Mutating a minibinder against Veillonella 1-deoxy-D-xylulose-5-phosphate synthase

Target sequence: MIRVPGGKVQTFESGNAFNGDLSNQVTVKGNTVALLGLGAFYDLALRTKDALKAELGIEATVVNPRLSSEVDADTLESLKADHNLVVTLEDGVLDGGFGEKVSRFYGLSDMKVLNIGMKKEVNDRVPMDELVARYHLSPELIVNDVKAILNK

Starting binder, 89 residues: MLFRVVVEDNDGKEIEVISSDYDKIVDEVVKELMKNSSEEDIEAFRQVLRNGLERRKEIGSPEIPIQLQMNNYGKGKMYKVSIELVEEN

Here is the predicted structure of the unmutated complex.
């Protein structure tokens, strides 16, 4: 048996999952901008959070919807008090998807929403880890979107 | 390679632009769909659309378009954007 001493992988999950409370979908609490990364794009949301702080001084909220494609209405409602923009990142078709549900929730409110998705071909045989690497959207492009939307 | 950009607003109005010129694409979309929007919302839309074109270019795979949806860029305005790469001829 070979043991390799290595670096630690940090997780930022809260401990509330055991009581069934979905309020812990917020994994980083910030303000102004909320980043909702679905599935494989959660890591991109975390990297974008760091870039937003470094480039614009914005300490963004990060939400992990976990395995649910459903909108957590309490979480989305709570963001209205101190956020101006919600960005969703998903690897699927936007029609009927997570981002569209988020946009419908905010409807005619003052919240701006930007949904970013990629249409994935049904016959695509590329493994998920390769898709994530190929579609590794630069956090800098998302920071530029935020800058444009918030007029900074 | 050319971009094929399709934008639809929430009133069902739609524009398709096929071009390699970022400025042409952005100007035509804004002119057709954002006539009554504020300058701030227009400028935000311009930059997000340009970033979408750059994102599509950086991904490079022509068979998988990116999609954007922009909500409340103009009170009550929602835009669905699809960006593909297509071949000339």
């Amino acid at each position: 048996m070979i043991r390799v001493p290595g670096g630690k992988v940090q997780t930022f999950e809260s401990g509330n999952a055991f009581n069934g409370d979905l309020s812990n979908q917020v994994t980083v609490k910030g303000n102004t901008v909320a980043l909702l990364g679905l599935g494989a794009f959660y890591d991109l949301a975390l990297r974008t959070k760091d870039a937003l702080k470094a480039e614009l001084g914005i300490e963004a909220t990060v939400v992990n919807p976990r395995l649910s494609s459903e909108v957590d209405a309490d979480t989305l409602e709570s963001l209205k008090a101190d956020h101006n923009l919600v960005v969703t990142l998903e690897d699927g078709v936007l029609d009927g998807g997570f981002g569209e549900k988020v946009s419908r929730f905010y409807g005619l409110s003052d919240m701006k929403v930007l949904n970013i998705g990629m249409k994935k071909e049904v016959n695509d045989r590329v493994p998920m880890d390769e898709l994530v690497a190929r579609y590794h959207l630069s956090p800098e492009l998302i920071v530029n979107d935020v800058k444009a939307i918030l007029n900074k | 390679m050319l971009f094929r950009v399709v934008v639809e607003d929430n009133d069902g109005k739609e524009i398709e632009v096929i071009s390699s010129d970022y400025d042409k694409i952005v100007d035509e979309v804004v002119k057709e769909l954002m006539k009554n929007s504020s300058e701030e919302d227009i400028e935000a839309f311009r930059q997000v659309l340009r970033n979408g074109l750059e994102r599509r270019k950086e991904i490079g795979s022509p068979e998988i378009p990116i999609q954007l949806q922009m909500n409340n860029y103009g009170k009550g305005k929602m835009y669905k954007v699809s960006i593909e790469l297509v071949e000339e001829n």

The site combined an exposed target strand, around V113 to K119, with a neighbouring helix bearing L141, D145 and I149. The binder's third strand paired with the target strand, while its second helix lay against the target helix. All structures and outcomes here were computed from models of the interface, and none was measured. Each round mutated the best binder so far, called the reference, which at first was the starting design.

1. D41E+E63Q+P65V decreased predicted affinity. Binder E41 lost the aspartate's salt bridge to target K112, while Q63 gained contact with target K119. The pose shifted, and position 65 moved its backbone hydrogen bond from target K119 to G117. Binder R55 and I59 left target I116 and M118, respectively, and these losses may have outweighed the gains.

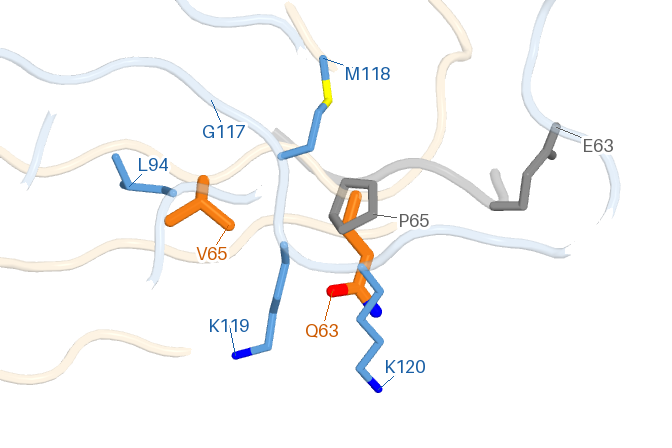
P65V and E63Q near target L94, G117 and K119, with the old binder overlaid on the new pose (old side chains gray, new orange, target blue). Only one of the repeated predictions is pictured each time, with dashes for its possible hydrogen bonds; the text counts only contacts that most of the models share.

2. With E63N+Q69F+N72M, predicted affinity fell sharply, and no reliable pose emerged. Binder Q69 had paired with target N115, and the N72 side chain had hydrogen-bonded to the backbone of target S109 and M111. Methionine cannot replace those polar bonds, a possible cause of the loss.

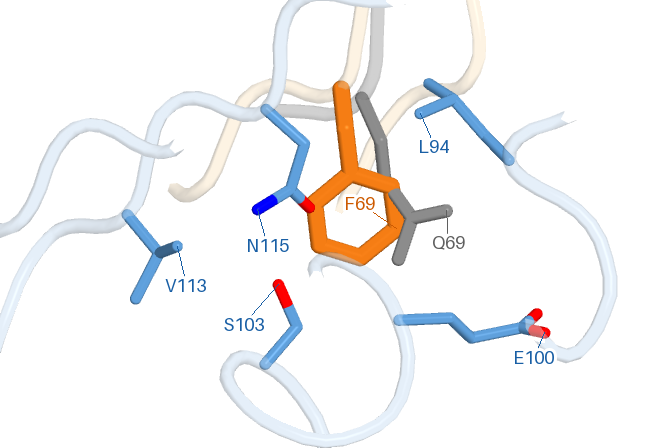
Q69F overlaid on the reference pose, near target S103, V113 and N115.

3. N51L+R55H+K80E brought a large decrease in predicted affinity, leaving the binder's placement uncertain. Binder N51 and R55 had held target D145 through a hydrogen bond and a salt bridge, and binder K80 had paired with target D95 and E100. Weakening the first anchor while reversing the charge at the second probably suited neither acidic patch.

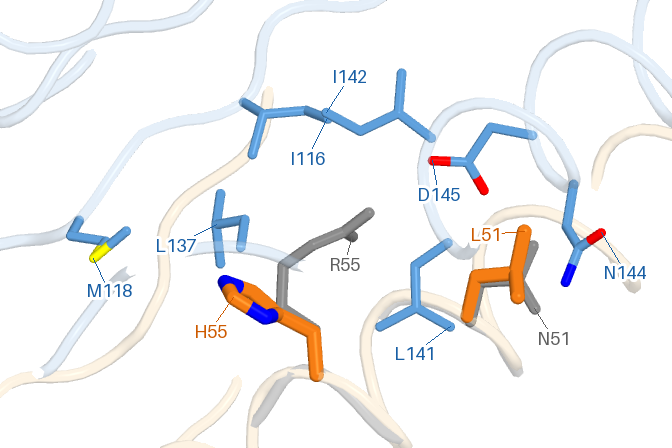
R55H and N51L overlaid on the reference pose, near target L141 and D145.

4. A44Y+V48Y+Y73E also lowered predicted affinity steeply, without a dependable model of the complex. Binder V48 had sat against target L114, D145 and I149, with A44 grazing A148 and I149. Two tyrosines may have crowded this helix face, while glutamate removed the ring that binder Y73 had laid on target K112 and I149.

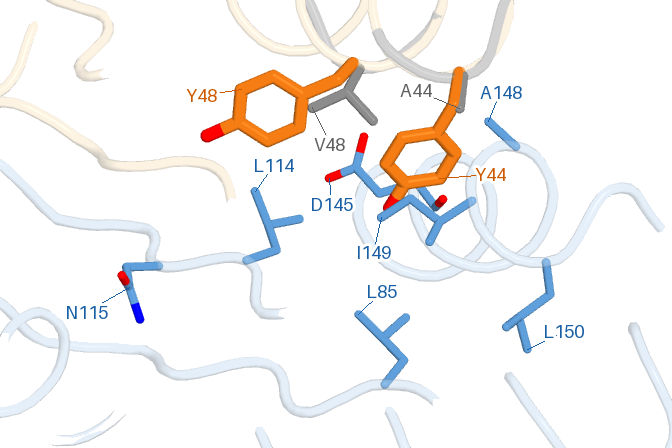
A44Y and V48Y overlaid on the reference pose, near target L114, A148 and I149.

5. Predicted affinity dropped heavily with N51H+S61H+Q69M, and the pose was unresolved. Binder S61 had only brushed target R134, but N51 had hydrogen-bonded to target D145 and Q69 had rested on target N115. Losing either of these small, neutral amide groups could have disturbed the fit.

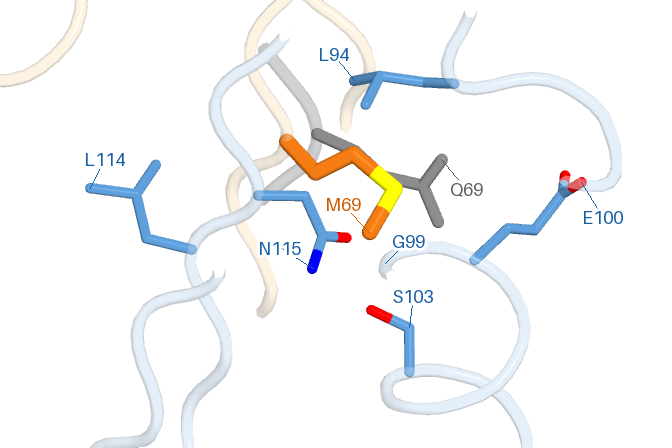
Q69M overlaid on the reference pose, near target E100, S103 and N115.

6. E39K+E58L+P65F increased predicted affinity and became the reference. Binder P65 had contacted target K119; in a shifted pose, F65 covered target G92, V93, L94 and G117 and formed a backbone bond with G117. Binder E63 took over the pairing with target K119, and Q67 paired with N115. Unlike proline, phenylalanine can donate a backbone hydrogen bond, but so could valine in round 1, suggesting that the broad nonpolar ring mattered. Its effect was not isolated, although binder K39 made no lasting contact and L58 only skimmed target L137 and L141.

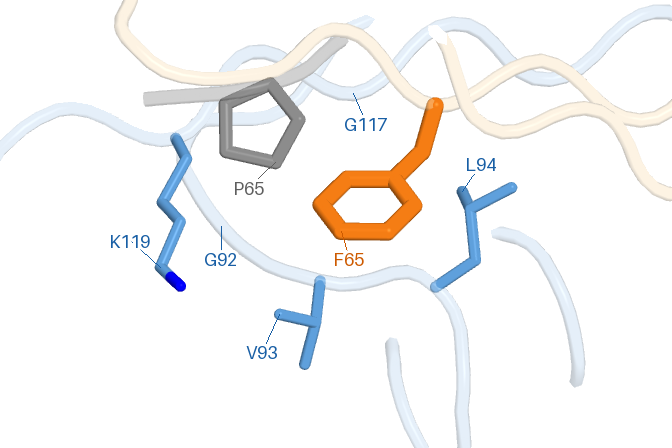
P65F near target G92, V93, L94 and G117, with the old binder overlaid on the new pose.

7. K57R+I59V+P62M greatly decreased predicted affinity, and the binder could not be placed reliably. Binder K57 had made no persistent contact, and P62 had only grazed target K119 and E121. Shortening binder I59 may have weakened its hold on target M118 and Y135, and removing proline may have loosened the loop.

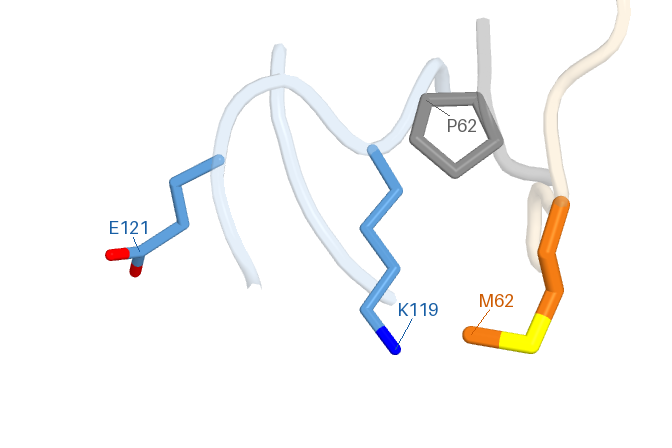
P62M overlaid on the reference pose, near target K119 and E121.

8. For E54R+I59V+I64L, the decrease in predicted affinity was again large, with no trustworthy pose. Binder E54 had leaned on target L141, and both isoleucines had contacted target M118. Even conservative replacements might have spoiled the fit around that methionine, though the charge reversal could also have contributed.

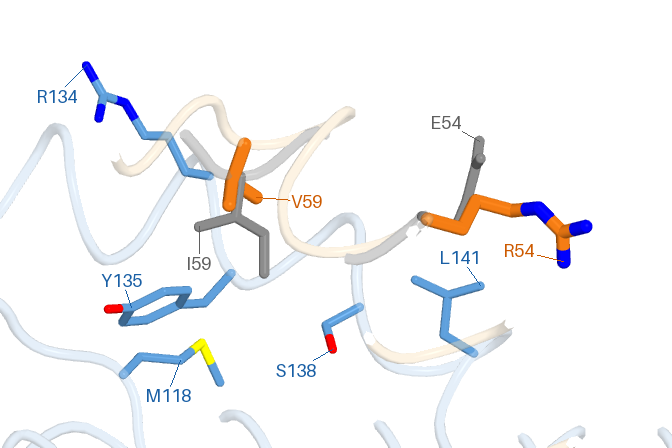
I59V and E54R overlaid on the reference pose, near target M118, Y135 and L141.

9. A44V+Q67H+Y73K left predicted affinity essentially unchanged, and the reference stayed. Binder V44 sat more firmly on target A148 and I149 than alanine had. H67 kept the backbone pairing with target N115 but lost glutamine's side-chain bonds to S103 and N115, and K73 gave up tyrosine's bonds to target S109 and D110. Better nonpolar contact may have offset these losses.

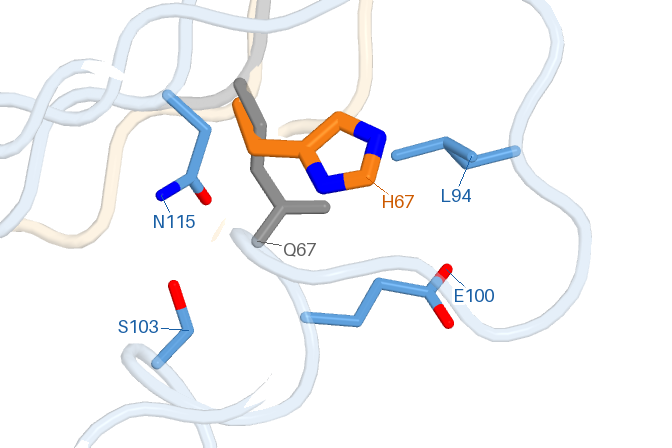
Q67H near target L94, E100, S103 and N115.

10. N51L+I59V+S61A reduced predicted affinity substantially. Binder L51 touched target N144 and D145 but could not hydrogen-bond to D145 as asparagine had. V59 lost target M118, contacting Y135 and H136, and A61 also settled on Y135. Binder E63 no longer paired with target K119. Leaving a carboxylate beside a nonpolar side chain and withdrawing from M118 were both plausible costs.

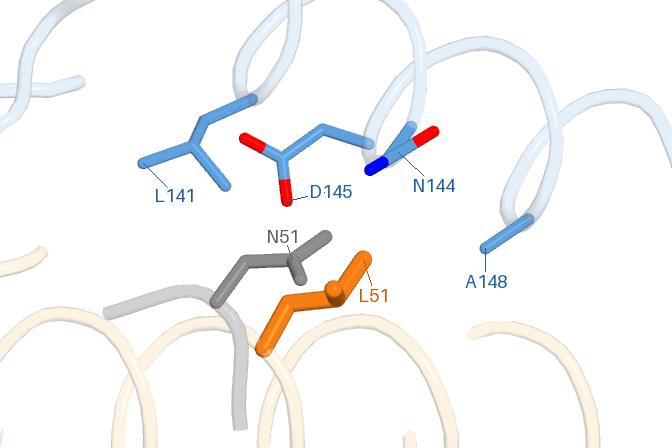
N51L near target L141, N144, D145 and A148.

11. A steep decrease in predicted affinity followed I64L+I66T+Q69L, and no clear pose remained. Binder I64 had contacted target M118, whereas I66 had been marginal at the interface. Binder Q69 had hydrogen-bonded through its side chain to the backbone of target S103, which leucine cannot do. Reshaping three residues may also have unsettled the pairing strand.

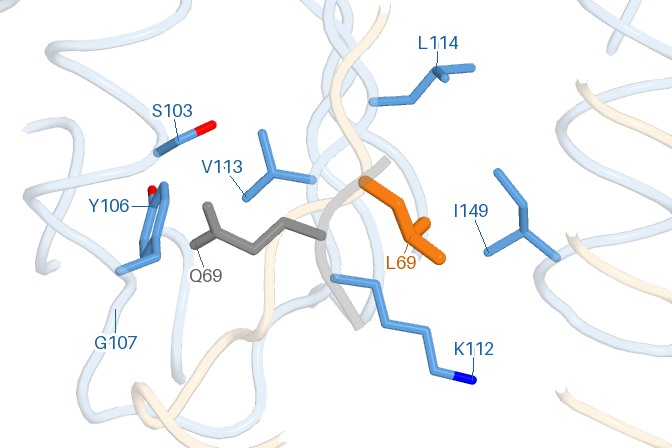
Q69L overlaid on the reference pose, near target S103, Y106 and V113.

12. With E63I+M70L+L85V, predicted affinity increased, and this variant became the reference. Binder I63 kept the backbone bond to target K119 and added contact with E121. Isoleucine favors strands and removed a negative charge near that glutamate, either of which could have helped. Binder L70 lay against target K112, which methionine had only grazed, and V85 came just within reach of target E121. Binder I59 gained target R134, while Q67 lost its side-chain hydrogen bonds.

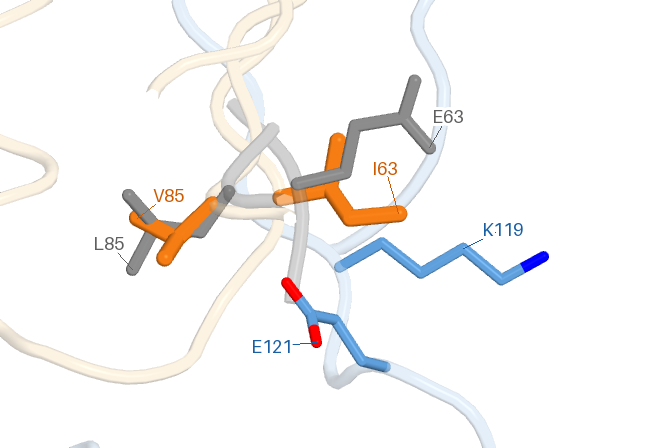
E63I and L85V near target K119 and E121.

13. A44D+F65L+V85M caused a large fall in predicted affinity. Binder D44 traded alanine's contact with target I149 for a salt bridge to K112. L65 kept target L94 and G117 but lost V93 and K119, and M85 had no stable partner. The pose moved, separating binder I59 from target R134 and I63 from E121. The new salt bridge apparently could not repay the lost packing.

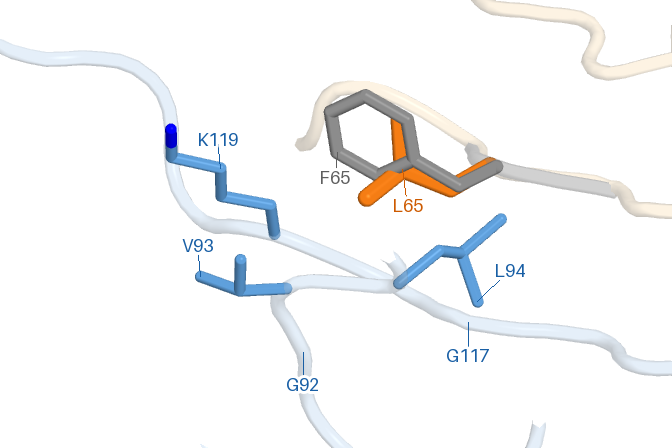
F65L near target V93, L94, G117 and K119.

14. Predicted affinity decreased sharply for E40Y+I63L+Q69N, whose pose was indeterminate. Binder E40 had scarcely reached target N151. Leucine favors strands less than binder I63, which had paired with target K119, and asparagine may have been too short to reproduce the bond from binder Q69 to target S103.

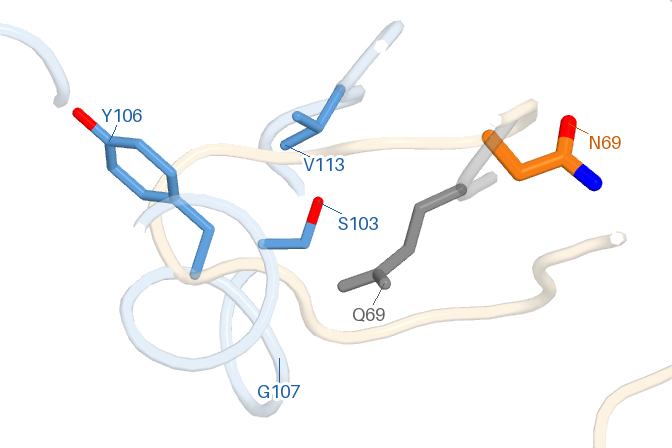
Q69N overlaid on the reference pose, near target S103, Y106 and V113.

15. S61N+P62W+N72Q cut predicted affinity severely and yielded no credible placement. Binder S61 had hydrogen-bonded to target D124, and P62 had nestled against target M118 and L131, while N72 was peripheral. Larger side chains probably fitted this compact loop poorly.

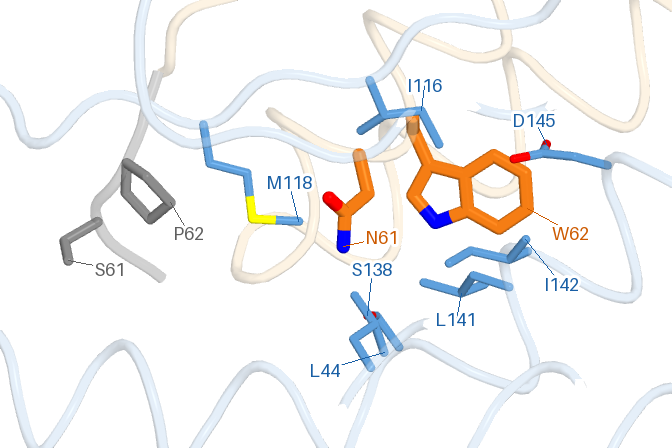
P62W and S61N overlaid on the reference pose, near target I116, M118 and L141.

16. E54D+L58F+N71H decreased predicted affinity by a wide margin, with the pose left in doubt. Binder E54 and L58 had rested on target L141 and L137, and N71 had hydrogen-bonded to the backbone of target Y106 and M111. Histidine may have missed that geometry, but the altered helix contacts could equally have been responsible.

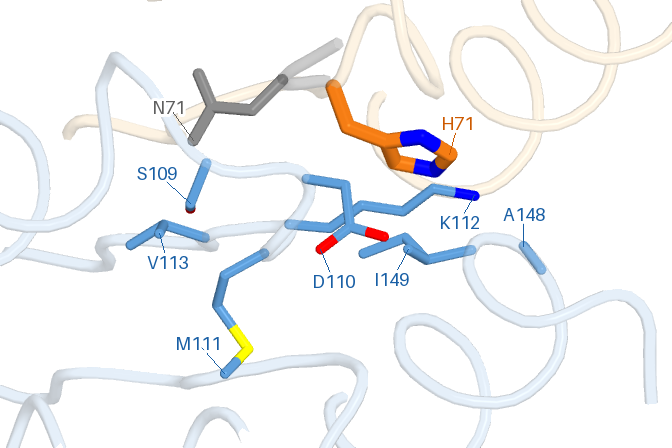
N71H overlaid on the reference pose, near target D110, M111 and K112.

The best design came from round 12 and carried E39K+E58L+E63I+P65F+M70L+L85V. Its interface was modelled with confidence, and its predicted affinity was far above that of the start.

Final binder: MLFRVVVEDNDGKEIEVISSDYDKIVDEVVKELMKNSSKEDIEAFRQVLRNGLERRKLIGSPIIFIQLQLNNYGKGKMYKVSIEVVEEN

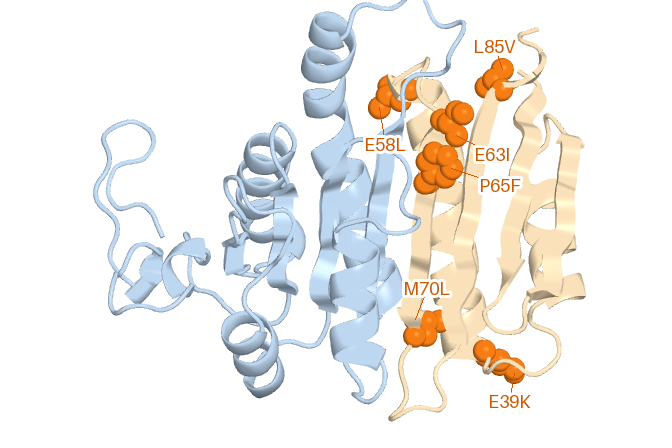
The final complex, with the target pale blue, the binder pale orange and side chains changed from the start as orange spheres.

Because mutations always came in groups, single-position preferences remained inferences. The predictions favored a binder strand whose positions 63, 65, 67 and 69 paired with target K119, G117, N115 and V113. They favored isoleucine at 63, an aromatic ring at 65 over target V93 and L94, and leucine at 70 against target K112. Around target M118, the preferred binder residues were the nonpolar I59, P62 and I64, with compact side chains at 44 and 48 against target I149.

The favored polar anchors were binder N51 and R55 on target D145, K80 on D95 and E100, S61 on D124, and Q69 and N71 on the target backbone. The predictions argued against replacing these anchors, shortening binder residues 59 or 65, or adding bulky rings at binder positions 44, 48 and 62.